A binder for this site on a DUF4250 family protein from Clostridioides faces a mixed surface. Long, positively charged lysine and arginine side chains lie beside exposed leucine, isoleucine and tyrosine, with glutamate close by. The problem is to cover the hydrophobic groups without leaving the charges short of water or a partner.

The target sequence: MEKEEFNKLKIKDQVEYINQKLDKKSLTEICKDINISRATIRKRFLKQGYEFNKIQNKYICYLELNNKEEEENKWK

The starting design, a 74-residue minibinder: MSAGARRRRKRAIRREYEQDVRDLKRAFAEIMVELRAEGMSPRELEEKRRAFRRVLRLQYLSFLILQARVDAAQ

Predicted starting complex, target first:
């Protein structure tokens, strides 16, 4: 996927694209393929509430968890 | 896995964790500057700081889990 095409995706879709590729490639390789630095991706995603989880080897959203665990538990 | 290899792997995991925390703090500091310049209210900025503290706690938990996995592999 070209950089311009990737940048047009909503952040959720950018995260999904990278997470899908992480099954076979390192984050460094993926970032090189789309021609966007790891630091830029990390900062972009962190600003939107995503950060890399080494246990799952995926970017995970933490902002919704910050909206209170009570709200999450209320709906489960 | 030998005891020496186990110690070496645990040290590498710790070094990566420490570098990650430094990188996160730098990135977050830059993000806070940007959000403030975009007019985010003090209350919203505080909510972002709280979310970031959760991110840091989860990074520490992941580090502990990775350390425990090395210990369990013996």
């Amino acid at each position: 996927m070209e950089k311009e095409e990737f940048n047009k995706l909503k952040i959720k879709d950018q995260v999904e694209y990278i997470n899908q590729k992480l099954d076979k490639k390192s984050l460094t390789e993926i970032c090189k393929d789309i021609n966007i630095s790891r630091a830029t991706i990390r900062k972009r995603f962190l600003k939107q509430g995503y950060e890399f989880n080494k246990i799952q080897n995926k970017y995970i959203c933490y902002l919704e968890l910050n909206n209170k665990e009570e709200e999450e538990n209320k709906w489960k | 896995m030998s005891a020496g290899a186990r110690r070496r792997r645990k040290r590498a995991i710790r070094r990566e964790y420490e570098q990650d925390v430094r990188d996160l703090k730098r990135a977050f500091a830059e993000i806070m500057v940007e959000l403030r310049a975009e007019g985010m209210s003090p209350r919203e900025l505080e909510e972002k700081r709280r979310a970031f503290r959760r991110v840091l706690r989860l990074q520490y938990l992941s580090f502990l889990i990775l350390q425990a996995r090395v210990d369990a592999a013996q």

The binder's first helix runs along the target helix that carries Arg42, Lys43, Leu46 and Lys47. Its second helix meets the target's strand at Glu51 and Phe52, the following loop at Lys54 and Ile55, and another helix at Tyr62. Every structure and every effect on binding described here is computed rather than measured. Each mutant is made from the best design so far, the incumbent, and compared with it.

The first mutant changes isoleucine 31 to valine in the binder's first helix, where the isoleucine rests against the target's Lys43, Leu46 and Lys47. It is predicted to be a better binder and becomes the incumbent. Valine keeps Leu46 and Lys47 but lets go of Lys43. Elsewhere, binder Phe28 reaches target Leu46, binder Arg54 hydrogen-bonds to target Asn66, and binder Asp20 comes near the like-charged target Glu51. Removing one carbon may let both helices settle differently.

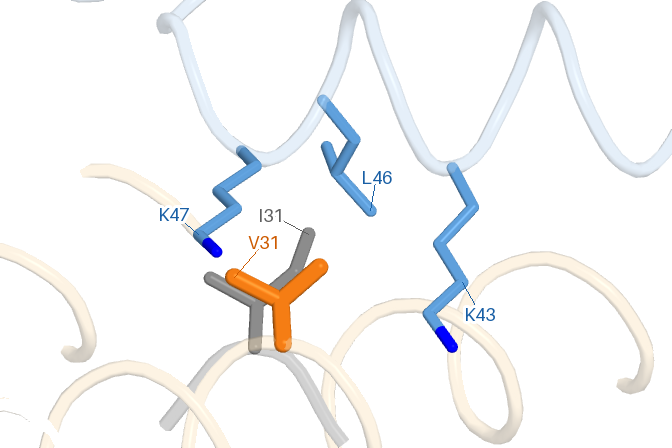
Isoleucine 31 to valine, with the old side chain gray, the new one orange, and target Lys43, Leu46 and Lys47 blue. Throughout, dashed lines are the polar contacts of just the one model drawn; only those that persist from model to model count as bonds in the text.

In the second helix, arginine 54 to lysine replaces the side chain that hydrogen-bonds to target Asn66. Predicted binding appears unaffected, and arginine stays. The shorter lysine only grazes Asn66, which suggests that this hydrogen bond contributes little.

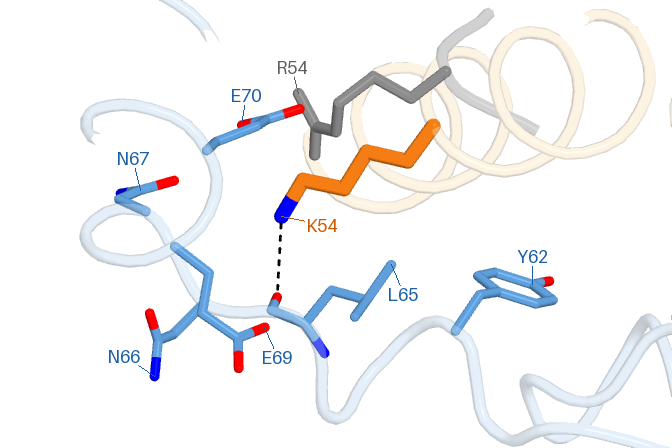
Arginine 54 to lysine, near target Tyr62, Leu65, Asn66 and Glu69.

Leucine 58 to methionine alters a second-helix residue that just brushes target Leu65. The mutant outperforms the incumbent in the prediction and takes its place. Methionine lies against the target's Glu51, Asn53 and Ile60. Its flexible, unbranched chain probably reaches a surface along the strand that leucine cannot.

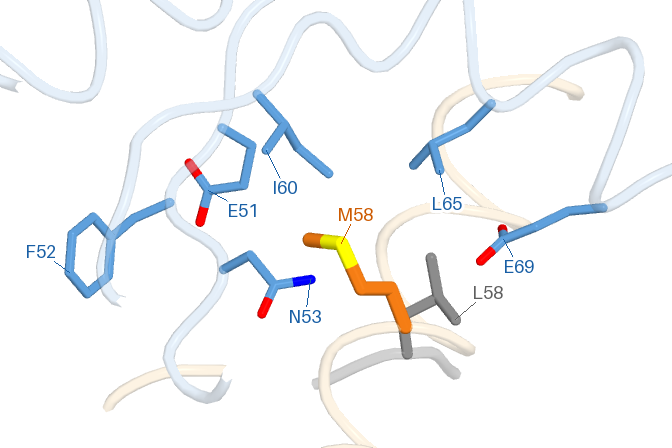
Leucine 58 to methionine, among target Glu51, Asn53, Ile60 and Leu65.

The next mutant combines glutamate 30 to aspartate, arginine 54 to glutamate and arginine 69 to lysine. The old residues respectively form a salt bridge with target Lys43, lean on Asn66 and skim Ile55. The result is a weaker predicted hit, and it is set aside. Asp30 still pairs with Lys43 and Glu54 still meets Asn66, while Lys69 has no lasting contact. These small differences do not explain the loss or single out a cause.

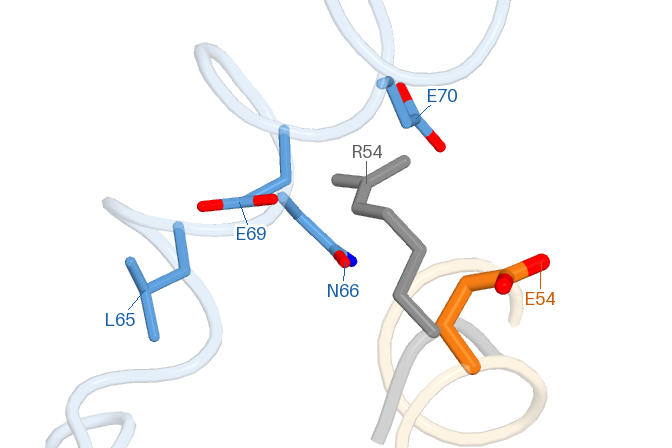
Arginine 54 to glutamate, near target Leu65, Asn66, Glu69 and Glu70.

Valine 31 to isoleucine restores the starting residue where valine now touches only target Lys47. This leaves a weaker binder in the prediction, so valine stays. Isoleucine spans target Lys43, Leu46 and Lys47, and binder Leu24 gains target Glu51, but binder Phe28 loses Leu46. The extra bulk may shift its neighbours, so a residue can touch more of the target without helping the whole interface.

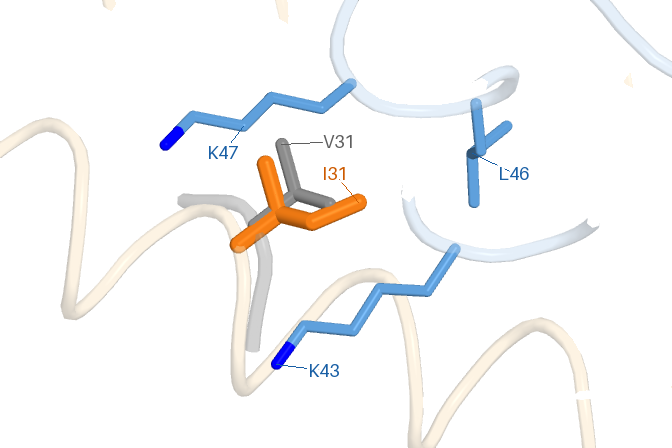
Valine 31 to isoleucine, beside target Lys43, Leu46 and Lys47.

Phenylalanine 28 to alanine, alanine 51 to glutamate and glutamine 59 to lysine come together. Beforehand, Phe28 in the first helix covers target Leu46; in the second, Ala51 touches target Tyr62, and Gln59 hydrogen-bonds to target Glu51 and the backbone of target Phe52. The mutant is predicted to bind better, and all three changes are carried forward.

Binder Lys59 keeps the backbone bond and forms a salt bridge with target Glu51, although it lies near the positive Arg42. The binder's own Glu51 rests on target Tyr62 and Leu63, while Ala28 hardly reaches Leu46. Binder Asp20 also gains a backbone hydrogen bond with target Arg42, and binder Leu66 meets target Lys54. The new charge pair is a plausible contributor, but no change is tested alone.

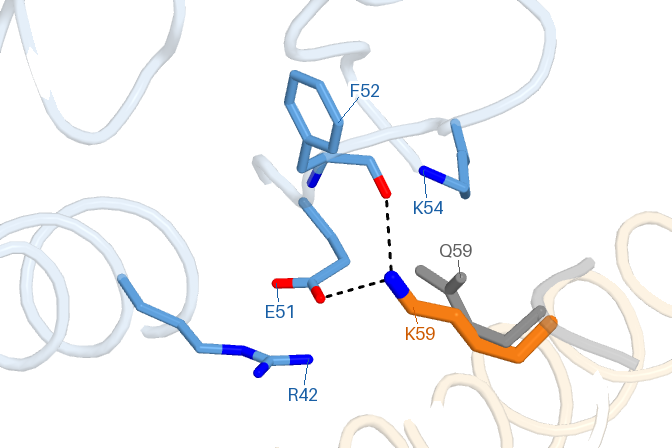
Glutamine 59 to lysine, with target Arg42, Glu51, Phe52 and Lys54.

Valine 31 to serine puts a small hydroxyl-bearing residue where valine leans on target Lys47. Predicted binding is greatly diminished, and valine is retained. Serine makes only glancing contact with Lys43 and Lys47, although binder Lys48 gains a hydrogen bond to the Lys47 backbone. Lysine has a long hydrocarbon stem, which probably needs a nonpolar partner here.

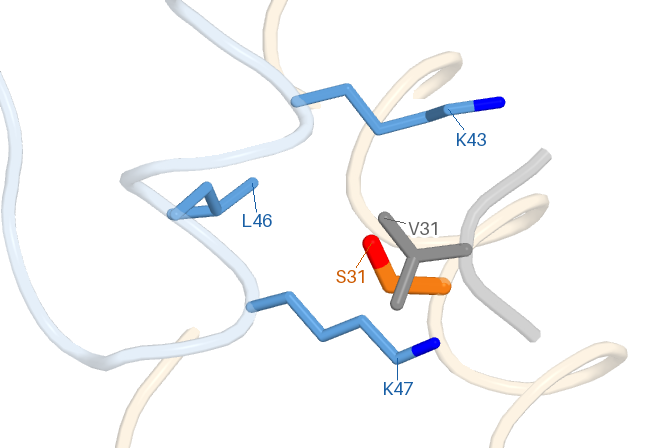
Valine 31 to serine, beside target Lys43, Leu46 and Lys47.

Valine 31 to isoleucine returns, now with arginine 43 to glutamate and glutamate 51 to alanine. In the incumbent, Val31 touches target Lys47, Arg43 has no stable target partner, and binder Glu51 meets target Tyr62 and Leu63. The mutant is computed to perform like the incumbent, which stays. Isoleucine again spans target Lys43, Leu46 and Lys47, Glu43 remains unengaged, and Ala51 keeps only Tyr62. The accompanying changes, or the earlier removal of Phe28, may offset isoleucine's cost.

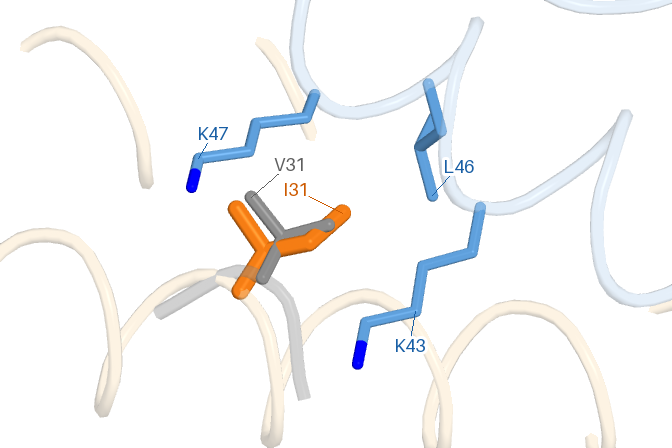
Valine 31 to isoleucine, facing target Lys43, Leu46 and Lys47.

Phenylalanine 52 to leucine removes a ring in the binder's second helix that sits on target Leu46. The mutant is a comparable predicted hit and is not adopted. Leucine holds the same contact, and binder Val31 now touches Leu46 too. Hydrophobic cover seems to matter more here than aromatic character.

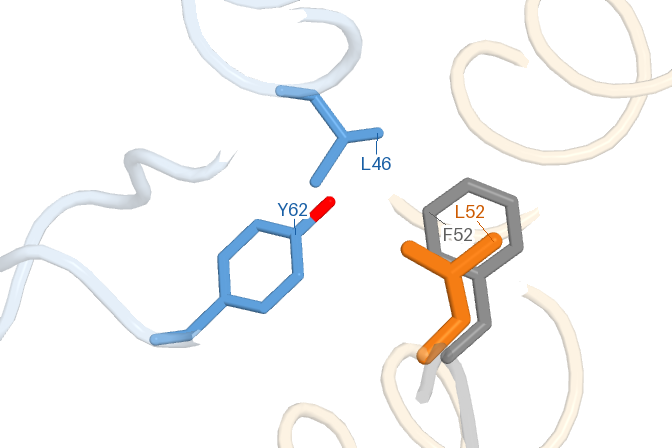
Phenylalanine 52 to leucine, near target Leu46 and Tyr62.

Another mutant joins leucine 35 to lysine, lysine 48 to histidine and arginine 69 to leucine. Leu35 lies against target Lys47, Lys48 brushes target Lys47 and Tyr62, and Arg69 grazes target Ile55. The changes leave a far weaker predicted binder and are dropped. Lys35 still touches Lys47 and hydrogen-bonds to its backbone, while His48 and Leu69 make no lasting contact. Placing a positive charge beside Lys47 may be costly, though its effect cannot be separated from the others.

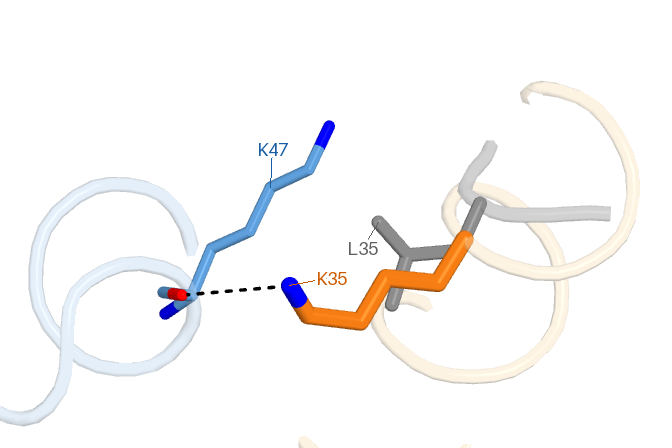
Leucine 35 to lysine, beside target Lys47.

Leucine 24 to asparagine introduces a polar group where the first helix covers target Leu46. The mutant is predicted to be on par with the incumbent, so leucine remains. Asparagine only skims target Arg42, Leu46 and Glu51, but binder Asp23 and Ala27 now meet Arg42, perhaps making up for the lost packing.

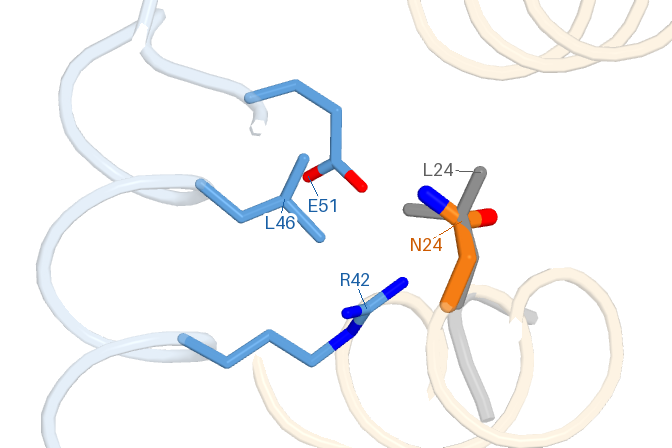
Leucine 24 to asparagine, near target Arg42, Leu46 and Glu51.

Glutamate 30 to glutamine neutralizes a first-helix partner of target Lys43. Modelled binding appears unchanged, and glutamate stays. Glutamine keeps the packing without the salt bridge, which may be dispensable because binder Glu34 also pairs with Lys43.

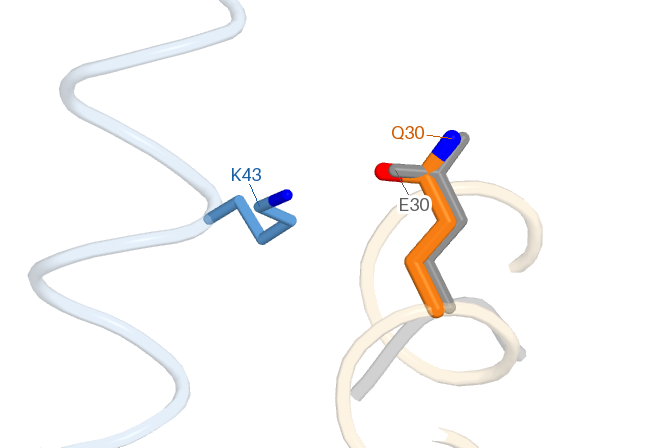
Glutamate 30 to glutamine, beside target Lys43.

One turn along, glutamate 34 to proline replaces the residue that bridges target Lys43 and Lys47. The mutant underperforms the incumbent in the prediction and is discarded. Proline has no steady hold on the target, and binder Leu35 loses Lys47. Proline both removes the charge and lacks the amide hydrogen that a helix uses, so either effect could be responsible.

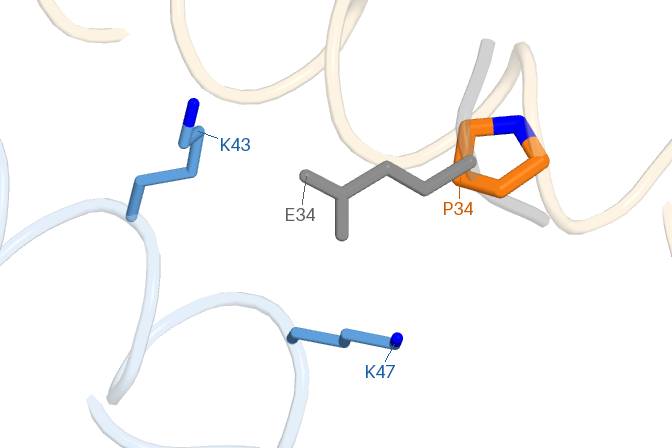
Glutamate 34 to proline, near target Lys43 and Lys47.

Alanine 27 to phenylalanine enlarges a first-helix residue that scarcely reaches target Lys43 and Leu46. The predicted hit is comparable, and alanine is kept. The ring lies against target Ala39, Arg42 and Lys43. There seems to be room for bulk here, but little reward for it.

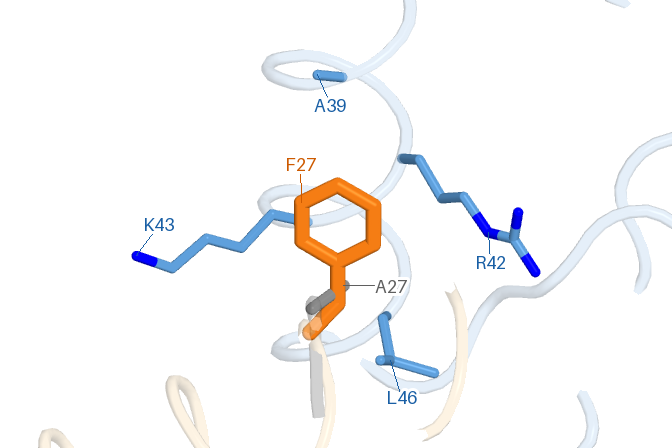
Alanine 27 to phenylalanine, with target Ala39, Arg42, Lys43 and Leu46.

Glutamate 38 to lysine reverses a first-helix charge that pairs with target Lys47. This leaves the binder weaker in the prediction, and glutamate stays. Lys38 now sits close to a like charge, and binder Leu35 loses its contact with Lys47. Repulsion probably displaces the target lysine from its packing partner.

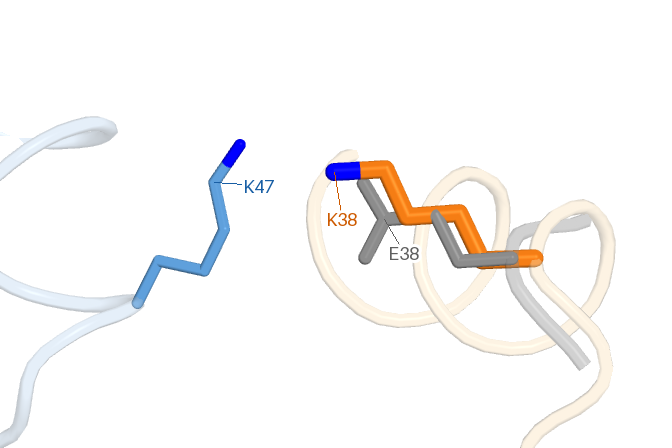
Glutamate 38 to lysine, beside target Lys47.

Aspartate 20 to glutamate lengthens a first-helix residue that holds target Arg42 through a salt bridge and a backbone hydrogen bond, close to target Glu51. Predicted binding is diminished, so aspartate remains. The salt bridge and the nearby like charge persist, but the hydrogen bond disappears. Charge alone is apparently not enough, and the shorter chain may fit better.

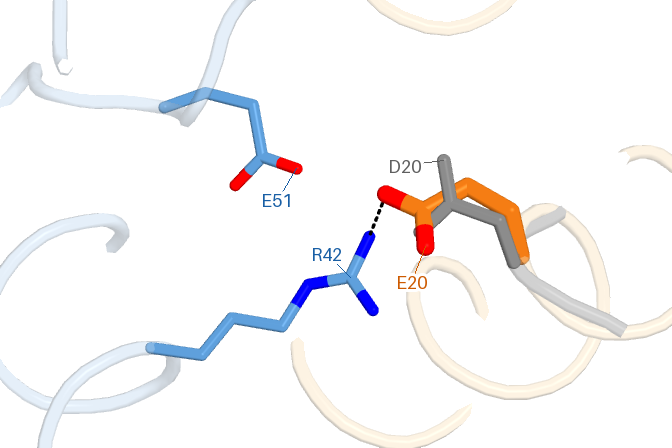
Aspartate 20 to glutamate, near target Arg42 and Glu51.

Aspartate 20 to tryptophan puts a large neutral ring in place of that same partner of target Arg42. The mutant is computed to fall far below the incumbent and is not kept. Tryptophan rests on Arg42 and retains the backbone hydrogen bond but loses the salt bridge. Binder Ser62 and Leu66 also lose target Ile55 and Lys54, respectively. The missing charge and the added bulk may both contribute.

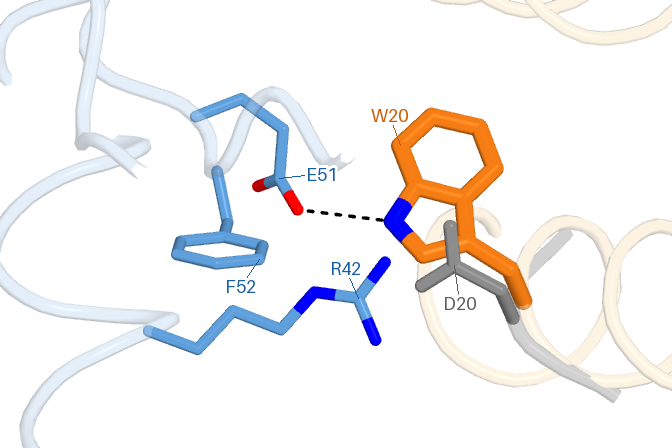
Aspartate 20 to tryptophan, near target Arg42, Glu51 and Phe52.

The best design overall is the last incumbent: MSAGARRRRKRAIRREYEQDVRDLKRAAAEVMVELRAEGMSPRELEEKRREFRRVLRMKYLSFLILQARVDAAQ

It carries phenylalanine 28 to alanine, isoleucine 31 to valine, alanine 51 to glutamate, leucine 58 to methionine and glutamine 59 to lysine. It is predicted to bind far better than the start, and its interface is modelled with confidence.

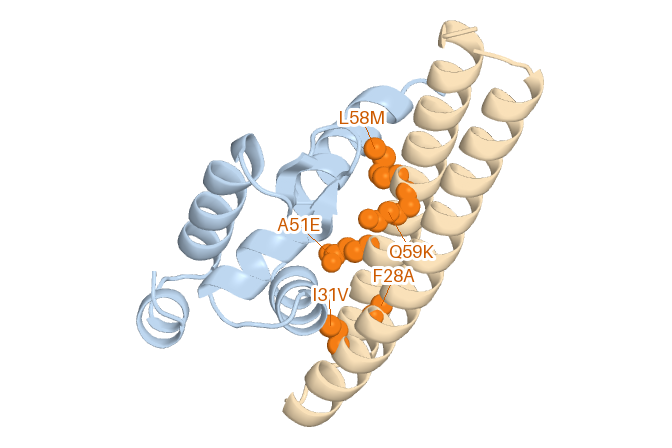
The final complex, with the target pale blue, the binder pale orange and the changed side chains as orange spheres.

The predictions favor an acidic first helix facing the target's basic one: Asp20 for target Arg42, Glu34 for Lys43 and Lys47, and Glu38 for Lys47. They also favor a compact nonpolar valine at binder position 31, which joins Leu35 against Lys47. On the second helix, methionine is preferred to leucine at 58, although it is not among the final model's steady contacts. Binder Lys59 at the target strand and binder Glu51 at Tyr62 are supported only as a group with Ala28, while Ser62, Ile65 and Leu66 cover target Ile55 but go untested. Binder positions 24, 27, 30, 52 and 54 tolerate the single changes tried. The predictions argue against lengthening or enlarging Asp20, serine at 31, proline at 34, and a positive charge at 38 or, less certainly, at 35.